# Mutations in a minibinder against a plant acyl-protein thioesterase

The target is a putative acyl-protein thioesterase from Mesangiospermae.

Target sequence: MAARSFVLWLHGLGDSGPANEPIKTLFTSPQFRSTKWFFPSAPHAPVTCNYGSVMPSWFDIHEIPVTANSPNDESSLLKAVQNVHATIDKEIAAGTNPNNIFICGFSQGGALTLASVLLYPKTLGGGAVFSGWVPFNSSVIEQITPEAKRTPILWSHGLSDKTVLFEAGQAAPPFLEKIGVSCEFKAYPGLAHSINNEELKHLESWIKARLQSSS

Starting minibinder sequence: MRQAEKEAIGERLVEGAERVLRSARNRADLIDKVIEALKRAEKGAVVVGDATSDYLLVRVGDAYYLIARITPFHVFVLQLTEEQFEEVKRKL

Predicted complex (target, then binder):
């Protein structure tokens, strides 16, 4: 019997947990039989980049398209990170090995994934970012612990993305390398602001390689 | 149907759905527009789900797709096996 693992999936702007639950059906490897999945929904909040429209949102986004130089809303981001950390704390308290905990997310959820992994004070199994960006500036970097830097990052991004520009994602590997964080980055020709089967198959293999038996 | 053909169908479904995402007035309108775009994008597409659904399913011959994450900003089109499609359909 494989040890319990936990996968947290953070949806994009205007989405929901239930809409994403079917994604887990694509993870058919036997190692995932003991995986607990969690697809939370973001609270409804006004969103600046969409004229203040109220929709499910983890933190505020000021403009779309997101570029490497887009402004950040660190205040709302850090509040969202606290909620993600509370979820991870509960899962660890329930007996799940932190090295078998993975945070995954798309777009806004990808940005929150990165921040949540890097600001969590323990090493986790990994963070998988799909079409996300680095949502914080240098002041947050000072808060990243040595333990957090050992959490590996998988980054997947479409070359044709017009919502979170490929260049915004491409800026992440040199940034992560500079602060000592391992990042596996893969570009997807022909992919826009979306997730495809190839990306999820890669995520499956990436998680499998990092799962630790018995804890 | 060959896998390359199924991949091409998936790409046309994505392109079709993406064209209508920013035009919607609310979520129900968004899903209705996406359903119509999917039908236009691929002749013979059978769409399962309606404006109240959290996700949609599409069948084109022996090709099966999950249409997830339908928002004003993005949509996922993921190929499924027939077994996966029927399992997800039962829960829809």
């Amino acid at each position: 019997m494989a040890a319990r693992s936990f996968v947290l999936w953070l949806h994009g702007l205007g989405d929901s947990g239930p809409a994403n639950e079917p994604i887990k059906t694509l993870f058919t490897s036997p190692q995932f039989r003991s995986t607990k999945w969690f697809f939370p929904s973001a609270p409804h909040a006004p969103v600046t980049c969409n004229y203040g429209s109220v929709m499910p949102s983890w933190f505020d986004i000021h403009e779309i398209p997101v570029t490497a130089n887009s402004p950040n809303d660190e205040s709302s981001l850090l509040k969202a990170v606290q909620n993600v950390h509370a979820t991870i704390d509960k899962e660890i308290a329930a007996g799940t090995n932190p090295n078998n905990i993975f945070i995954c997310g798309f777009s806004q959820g990808g940005a929150l994934t990165l921040a949540s992994v890097l600001l969590y004070p323990k090493t986790l199994g990994g963070g998988a970012v799909f079409s996300g960006w680095v949502p914080f500036n240098s002041s947050v970097i000072e808060q990243i612990t040595p333990e957090a830097k050992r959490t590996p990052i998988l980054w997947s991004h479409g070359l044709s993305d017009k919502t979170v520009l490929f260049e915004a994602g491409q800026a992440a590997p040199p940034f992560l390398e500079k602060i000592g964080v391992s990042c596996e980055f893969k570009a997807y020709p022909g992919l826009a602001h979306s997730i495809n089967n190839e990306e999820l198959k890669h995520l499956e293999s990436w998680i499998k390689a990092r799962l630790q038996s018995s804890s | 149907m060959r896998q390359a053909e199924k991949e091409a169908i998936g790409e046309r479904l994505v392109e079709g759905a993406e064209r209508v995402l920013r035009s919607a007035r609310n979520r129900a309108d968004l899903i209705d527009k996406v359903i119509e775009a999917l039908k236009r994008a691929e002749k013979g597409a059978v769409v399962v789900g309606d404006a109240t659904s959290d996700y949609l399913l599409v069948r084109v011959g022996d090709a099966y797709y999950l249409i997830a994450r339908i928002t004003p900003f993005h949509v996922f089109v993921l190929q499924l096996t027939e077994e996966q499609f029927e399992e997800v359909k039962r829960k829809l």

All structures and binding effects described here come from computation, not experiment.

## H74R

The first variant, H74R, ranks lower than the starting design, which remains the current lead. From a binder loop, H74 rests against target G12 and F106. Arginine gives up both and instead lies against target H193, hydrogen bonding to its backbone, while the neighboring binder F73 loses target L13. The new hydrogen bond apparently does not make up for the fit of the compact ring.

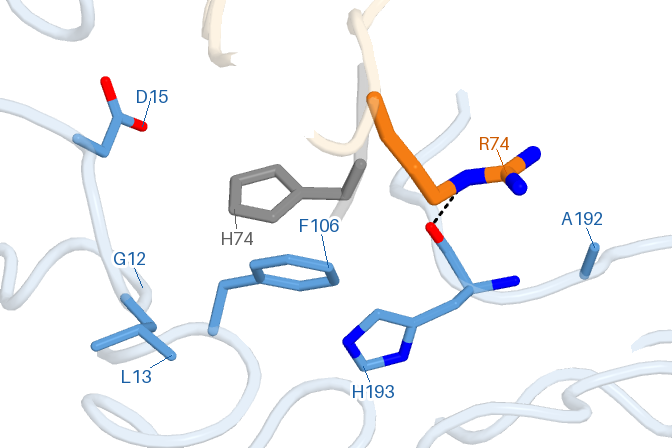
H74R, with the old side chain in gray, the new one in orange, and target residues including G12, F106 and H193 in blue. In every panel, a dashed line is a polar contact in that particular model; only those that persist from model to model count as bonds in the text.

## F76G

F76G is predicted to be severely damaging. On strand 4 of the binder, F76 lays its ring against target I23, F106, S194 and I195, a largely hydrophobic patch. With glycine, the binder cannot be placed reliably, so there are no new contacts to interpret. Removing the side chain probably leaves this patch uncovered and may also loosen the strand.

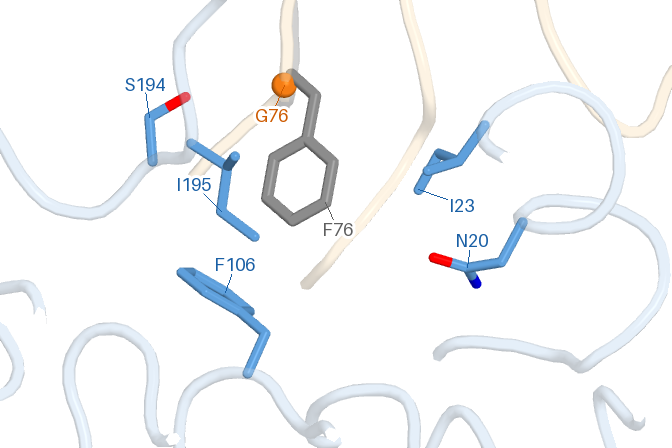
F76G superimposed on the earlier design's pose, with target I23, F106, S194 and I195.

## F76L

Leucine at the same position, F76L, is predicted to be tolerated, ranking about level with the current lead. It keeps target I23 and I195 but no longer reaches F106 or S194, and binder D54 loses target A19. Set beside the glycine result, this suggests that hydrophobic bulk matters more here than aromaticity. The current lead retains phenylalanine.

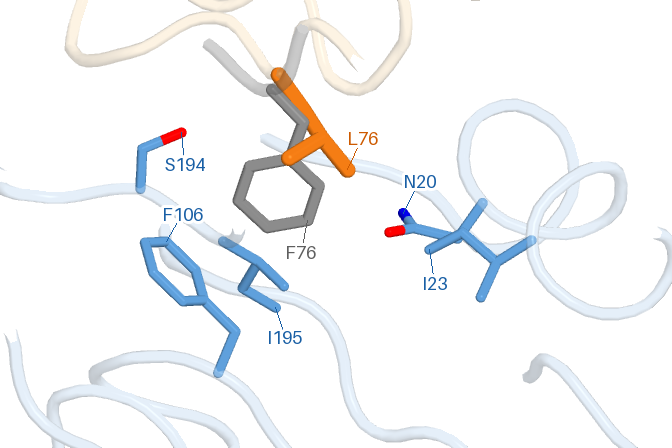
F76L among target N20, I23, F106, S194 and I195.

## E87I

The E87I mutation leaves the ranking essentially unchanged and is not carried forward. E87, on binder helix 3, only grazes target T25, and isoleucine makes no consistent contact with the target. A hydrophobic side chain presumably gains little where it has no surface to bury itself against.

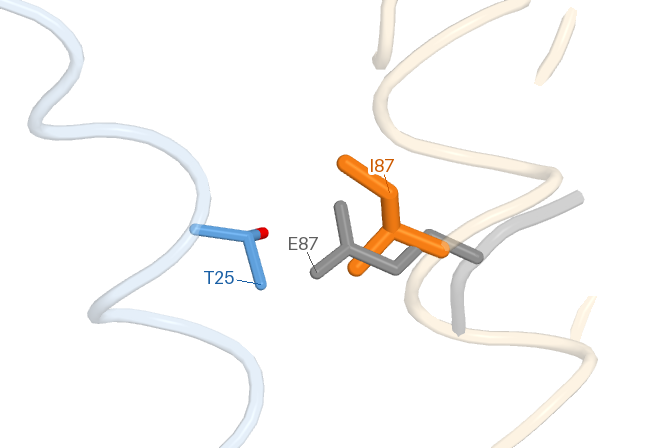
E87I shown with target T25.

## L78K

L78K is predicted to destabilize the complex greatly. L78, on binder strand 4, nestles between target L26 and L200 and also meets N196 and N197. The lysine variant yields no trustworthy binding geometry. A likely cause is the cost of taking a charged amine out of water and placing it between nonpolar side chains.

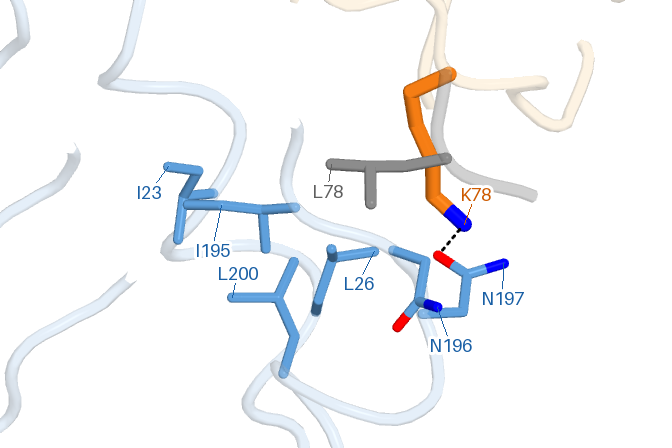
L78K at the site lined by target L26, N196, N197 and L200.

## E87Q

E87Q is predicted to be tolerated, with no real change in rank, and the current lead keeps its glutamate. Glutamine removes the charge while preserving the shape, and it brushes target T25 just as lightly. Since acidic, neutral polar and hydrophobic residues all fare alike, this position appears to contribute little to the interface.

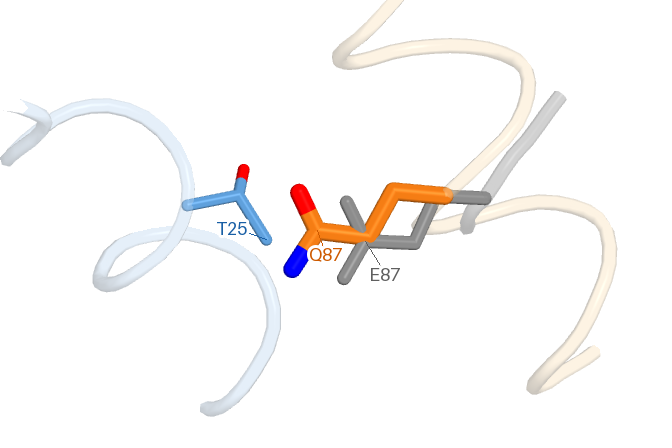
E87Q near target T25.

## Q84Y

The Q84Y variant ranks far lower than the current lead. From binder helix 3, Q84 hydrogen bonds to the backbone of target T25. With tyrosine, the arrangement of the complex becomes too uncertain to read. The rigid ring probably cannot reproduce the bond made by the slender glutamine, and it may crowd the target helix as well.

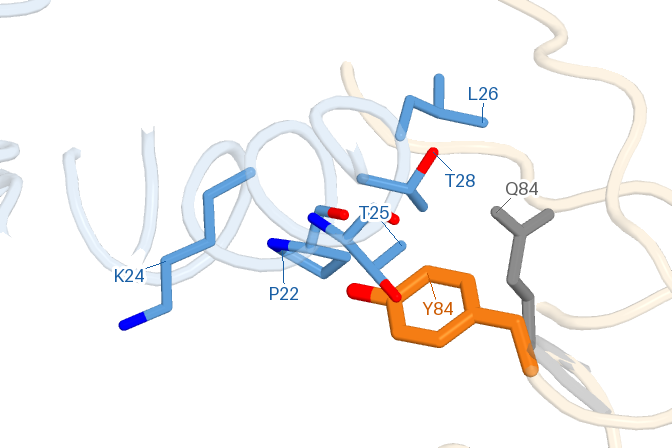
Q84Y overlaid on the earlier design's pose, with target P22, K24, T25, L26 and T28.

## L78H

Back on strand 4, L78H is predicted to be highly damaging. Histidine abandons the leucine's contacts with target L26, N196, N197 and L200 and leans on I195 instead. The disturbance spreads: binder L80 loses target L26, and the salt bridge from binder R69 to target D15 breaks. A flat, polar ring seems to suit this site so poorly that the binder sits differently.

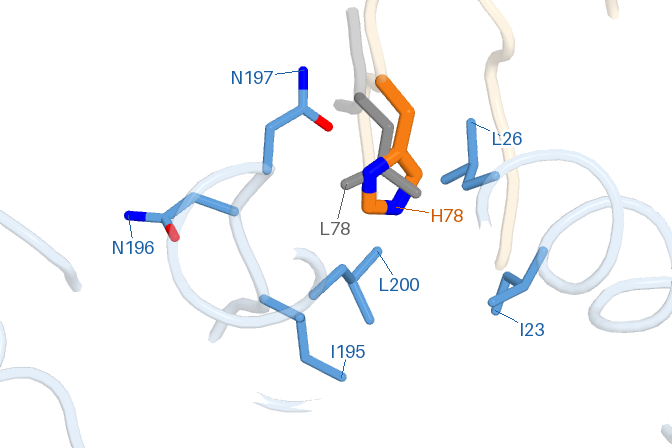
L78H with target L26, I195, N196, N197 and L200.

## L78V

L78V also ranks far lower, so the starting design is still the current lead. Valine stays in touch with target L26 and N196 but falls short of N197 and L200. It is one carbon smaller than leucine and branches closer to the backbone. Together with lysine and histidine, it suggests that this site needs both a nonpolar side chain and leucine's reach and shape.

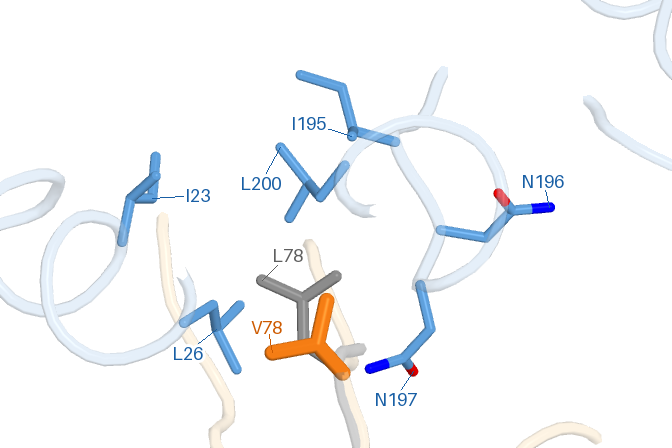
L78V alongside target L26, N196, N197 and L200.

## V88L

V88L is predicted to stabilize the complex, and this variant becomes the current lead. On binder helix 3, leucine lies against target P22 and T25, just as valine does. Elsewhere, binder D54 loses target A19 and binder L80 loses target L26. The longer side chain may fill the space against the target helix more snugly, but the contacts alone do not explain the gain.

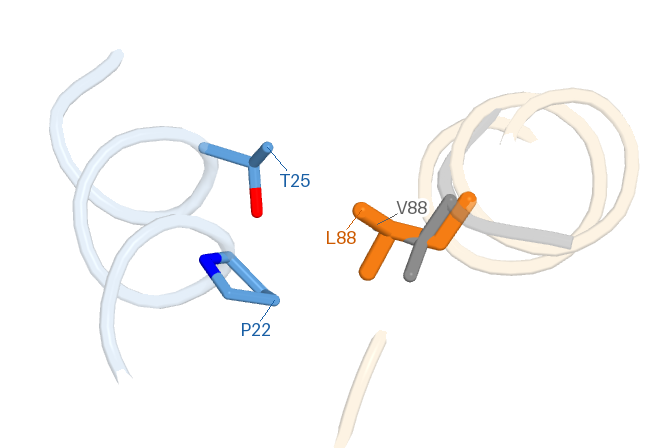
V88L facing target P22 and T25.

## F73I

Made on the V88L background, F73I is predicted to destabilize the complex severely. In the current lead, the loop residue F73 spans target L13, M55 and I64, whereas isoleucine reaches only L13. Next door, binder H74 loses its contact with target G12 and the hydrogen bond it makes to target D15 in this background. The broad ring likely both covers the hydrophobic patch and helps position the loop.

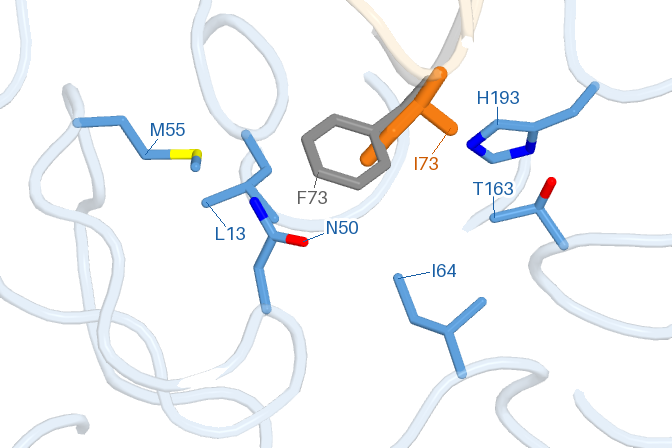
F73I with surrounding target residues, including L13, N50, M55 and I64.

## V14Y

V14Y is predicted to be advantageous and joins V88L in the current lead. Valine, on binder helix 1, only skims target S194. Tyrosine extends far enough to settle against both A192 and S194 in that target loop, and binder Q84 gains a packing contact with target T25. The benefit plausibly comes from the large ring turning a marginal contact into useful buried surface.

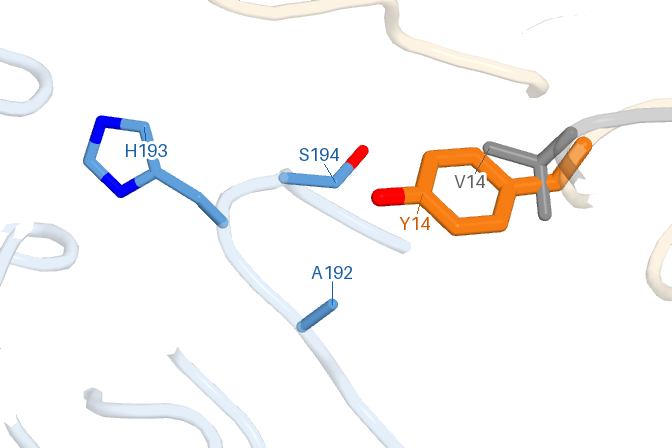
V14Y beside target A192, H193 and S194.

## F73L

The F73L variant ranks lower, and phenylalanine stays. In the current lead the ring contacts target L13, N50, M55 and I64, of which leucine keeps only L13. The penalty is milder than that of isoleucine, perhaps because binder H74 keeps its contacts, although the backgrounds differ. Neither aliphatic residue reproduces the ring's coverage.

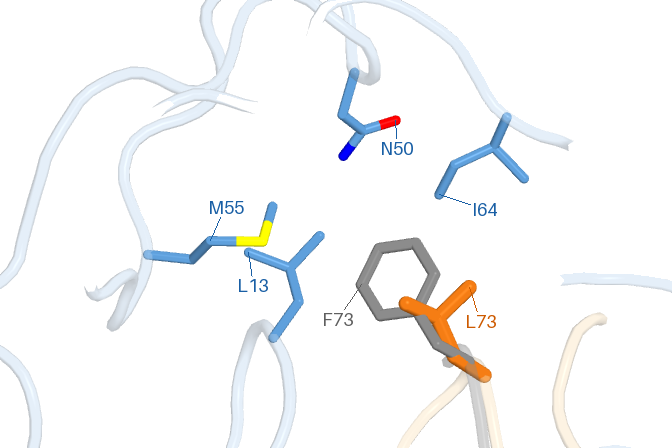
F73L with target L13, N50, M55 and I64.

## Y14R

Y14R is predicted to be damaging, so the current lead keeps its tyrosine. The close contact with target A192 and S194 gives way to glancing contacts with G190 and S194. Length alone therefore seems insufficient: arginine is long, but it is also flexible and favors water, while tyrosine offers the loop a rigid, flat face.

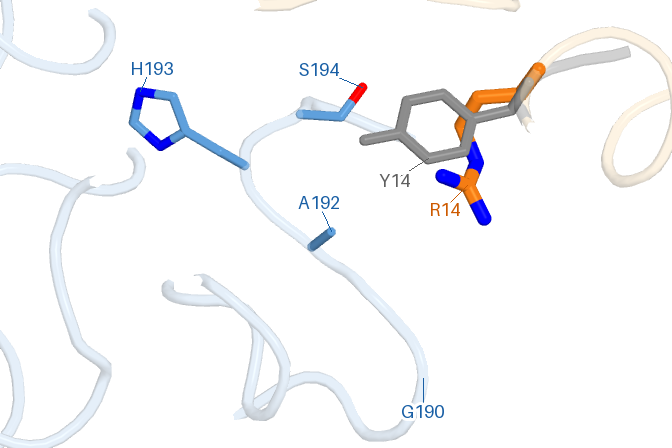
Y14R near target G190, A192, H193 and S194.

## R69G

R69G is predicted to stabilize the complex greatly and is carried forward with V14Y/V88L. In a binder loop, R69 lies against target D15 and A19 and forms a salt bridge with D15. Glycine gives up those side-chain interactions, and its backbone instead hydrogen bonds to the backbone of target A19. Its small size and conformational freedom probably let the main chains meet. A salt bridge can be worth little once the costs of desolvating and ordering an arginine are paid.

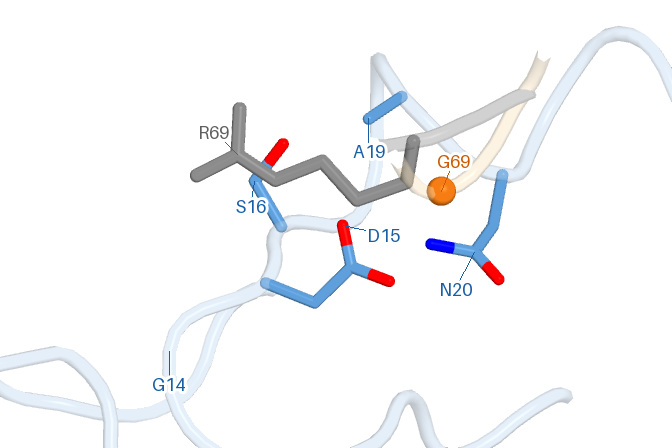
R69G with target G14, D15, S16, A19 and N20.

## I70V

I70V is predicted to be tolerated, ranking about the same as the current lead, and is not adopted. Both isoleucine and valine at this binder loop position make only a faint contact with target D15, so trimming one carbon presumably removes nothing the interface depends on.

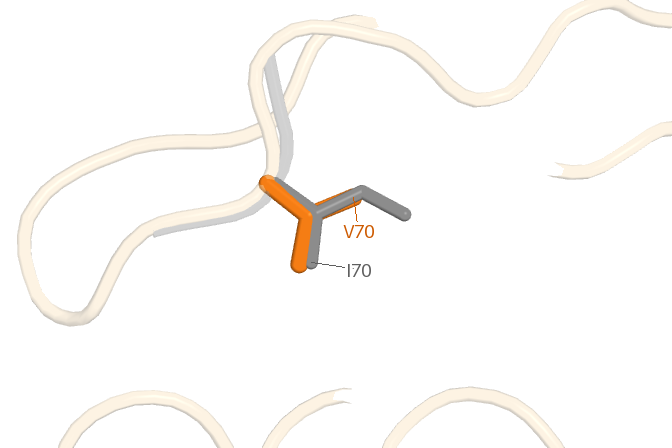
I70V, with no target residue close enough to be drawn.

## V14Y/R69G/V88L

The best design overall is V14Y/R69G/V88L, which ranks far higher than the start and has a confidently predicted interface.

Final sequence: MRQAEKEAIGERLYEGAERVLRSARNRADLIDKVIEALKRAEKGAVVVGDATSDYLLVRVGDAYYLIAGITPFHVFVLQLTEEQFEELKRKL

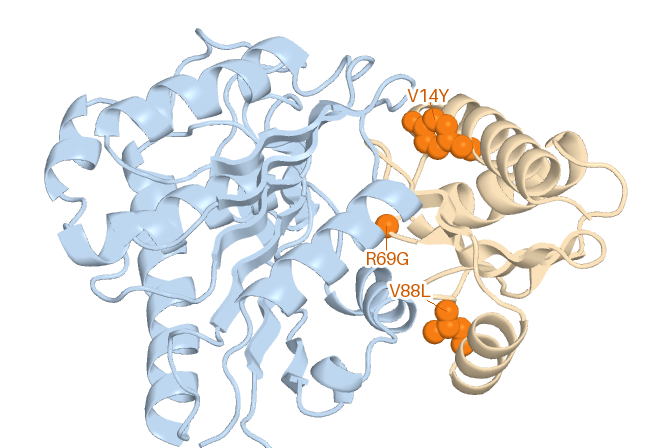
The whole final complex, with the target in pale blue, the binder in pale orange, and the side chains changed by V14Y/R69G/V88L as orange spheres.

## What this target wants from a binder

The predictions favor well-fitted hydrophobic side chains at binder positions 73, 76 and 78. Position 73 prefers phenylalanine, which covers target L13, N50 and M55. Position 76 needs nonpolar bulk against target I23 and I195, and either phenylalanine or leucine serves. At position 78, leucine is strongly preferred for the site between target L26 and L200.

Around these, the predictions favor hydrogen bonds to the target's main chain, from glycine at binder position 69 to target A19 and from glutamine at 84 to target T25. The backbones of binder V75 and Q79 also bond to target S194 and N197, respectively, though no variant tests them. Histidine suits position 74, where it fits against target G12 and F106 and bonds to D15. Tyrosine at 14 extends the interface over target A192 and S194, and leucine at 88 is preferred to valine against target P22 and T25.

The changes to avoid are a charged, polar or shorter residue at binder position 78, loss of the side chain at 76, aliphatic replacements at 73, tyrosine at 84, and arginine at 14, 69 or 74. Positions 70 and 87 are predicted to be indifferent to the substitutions tried.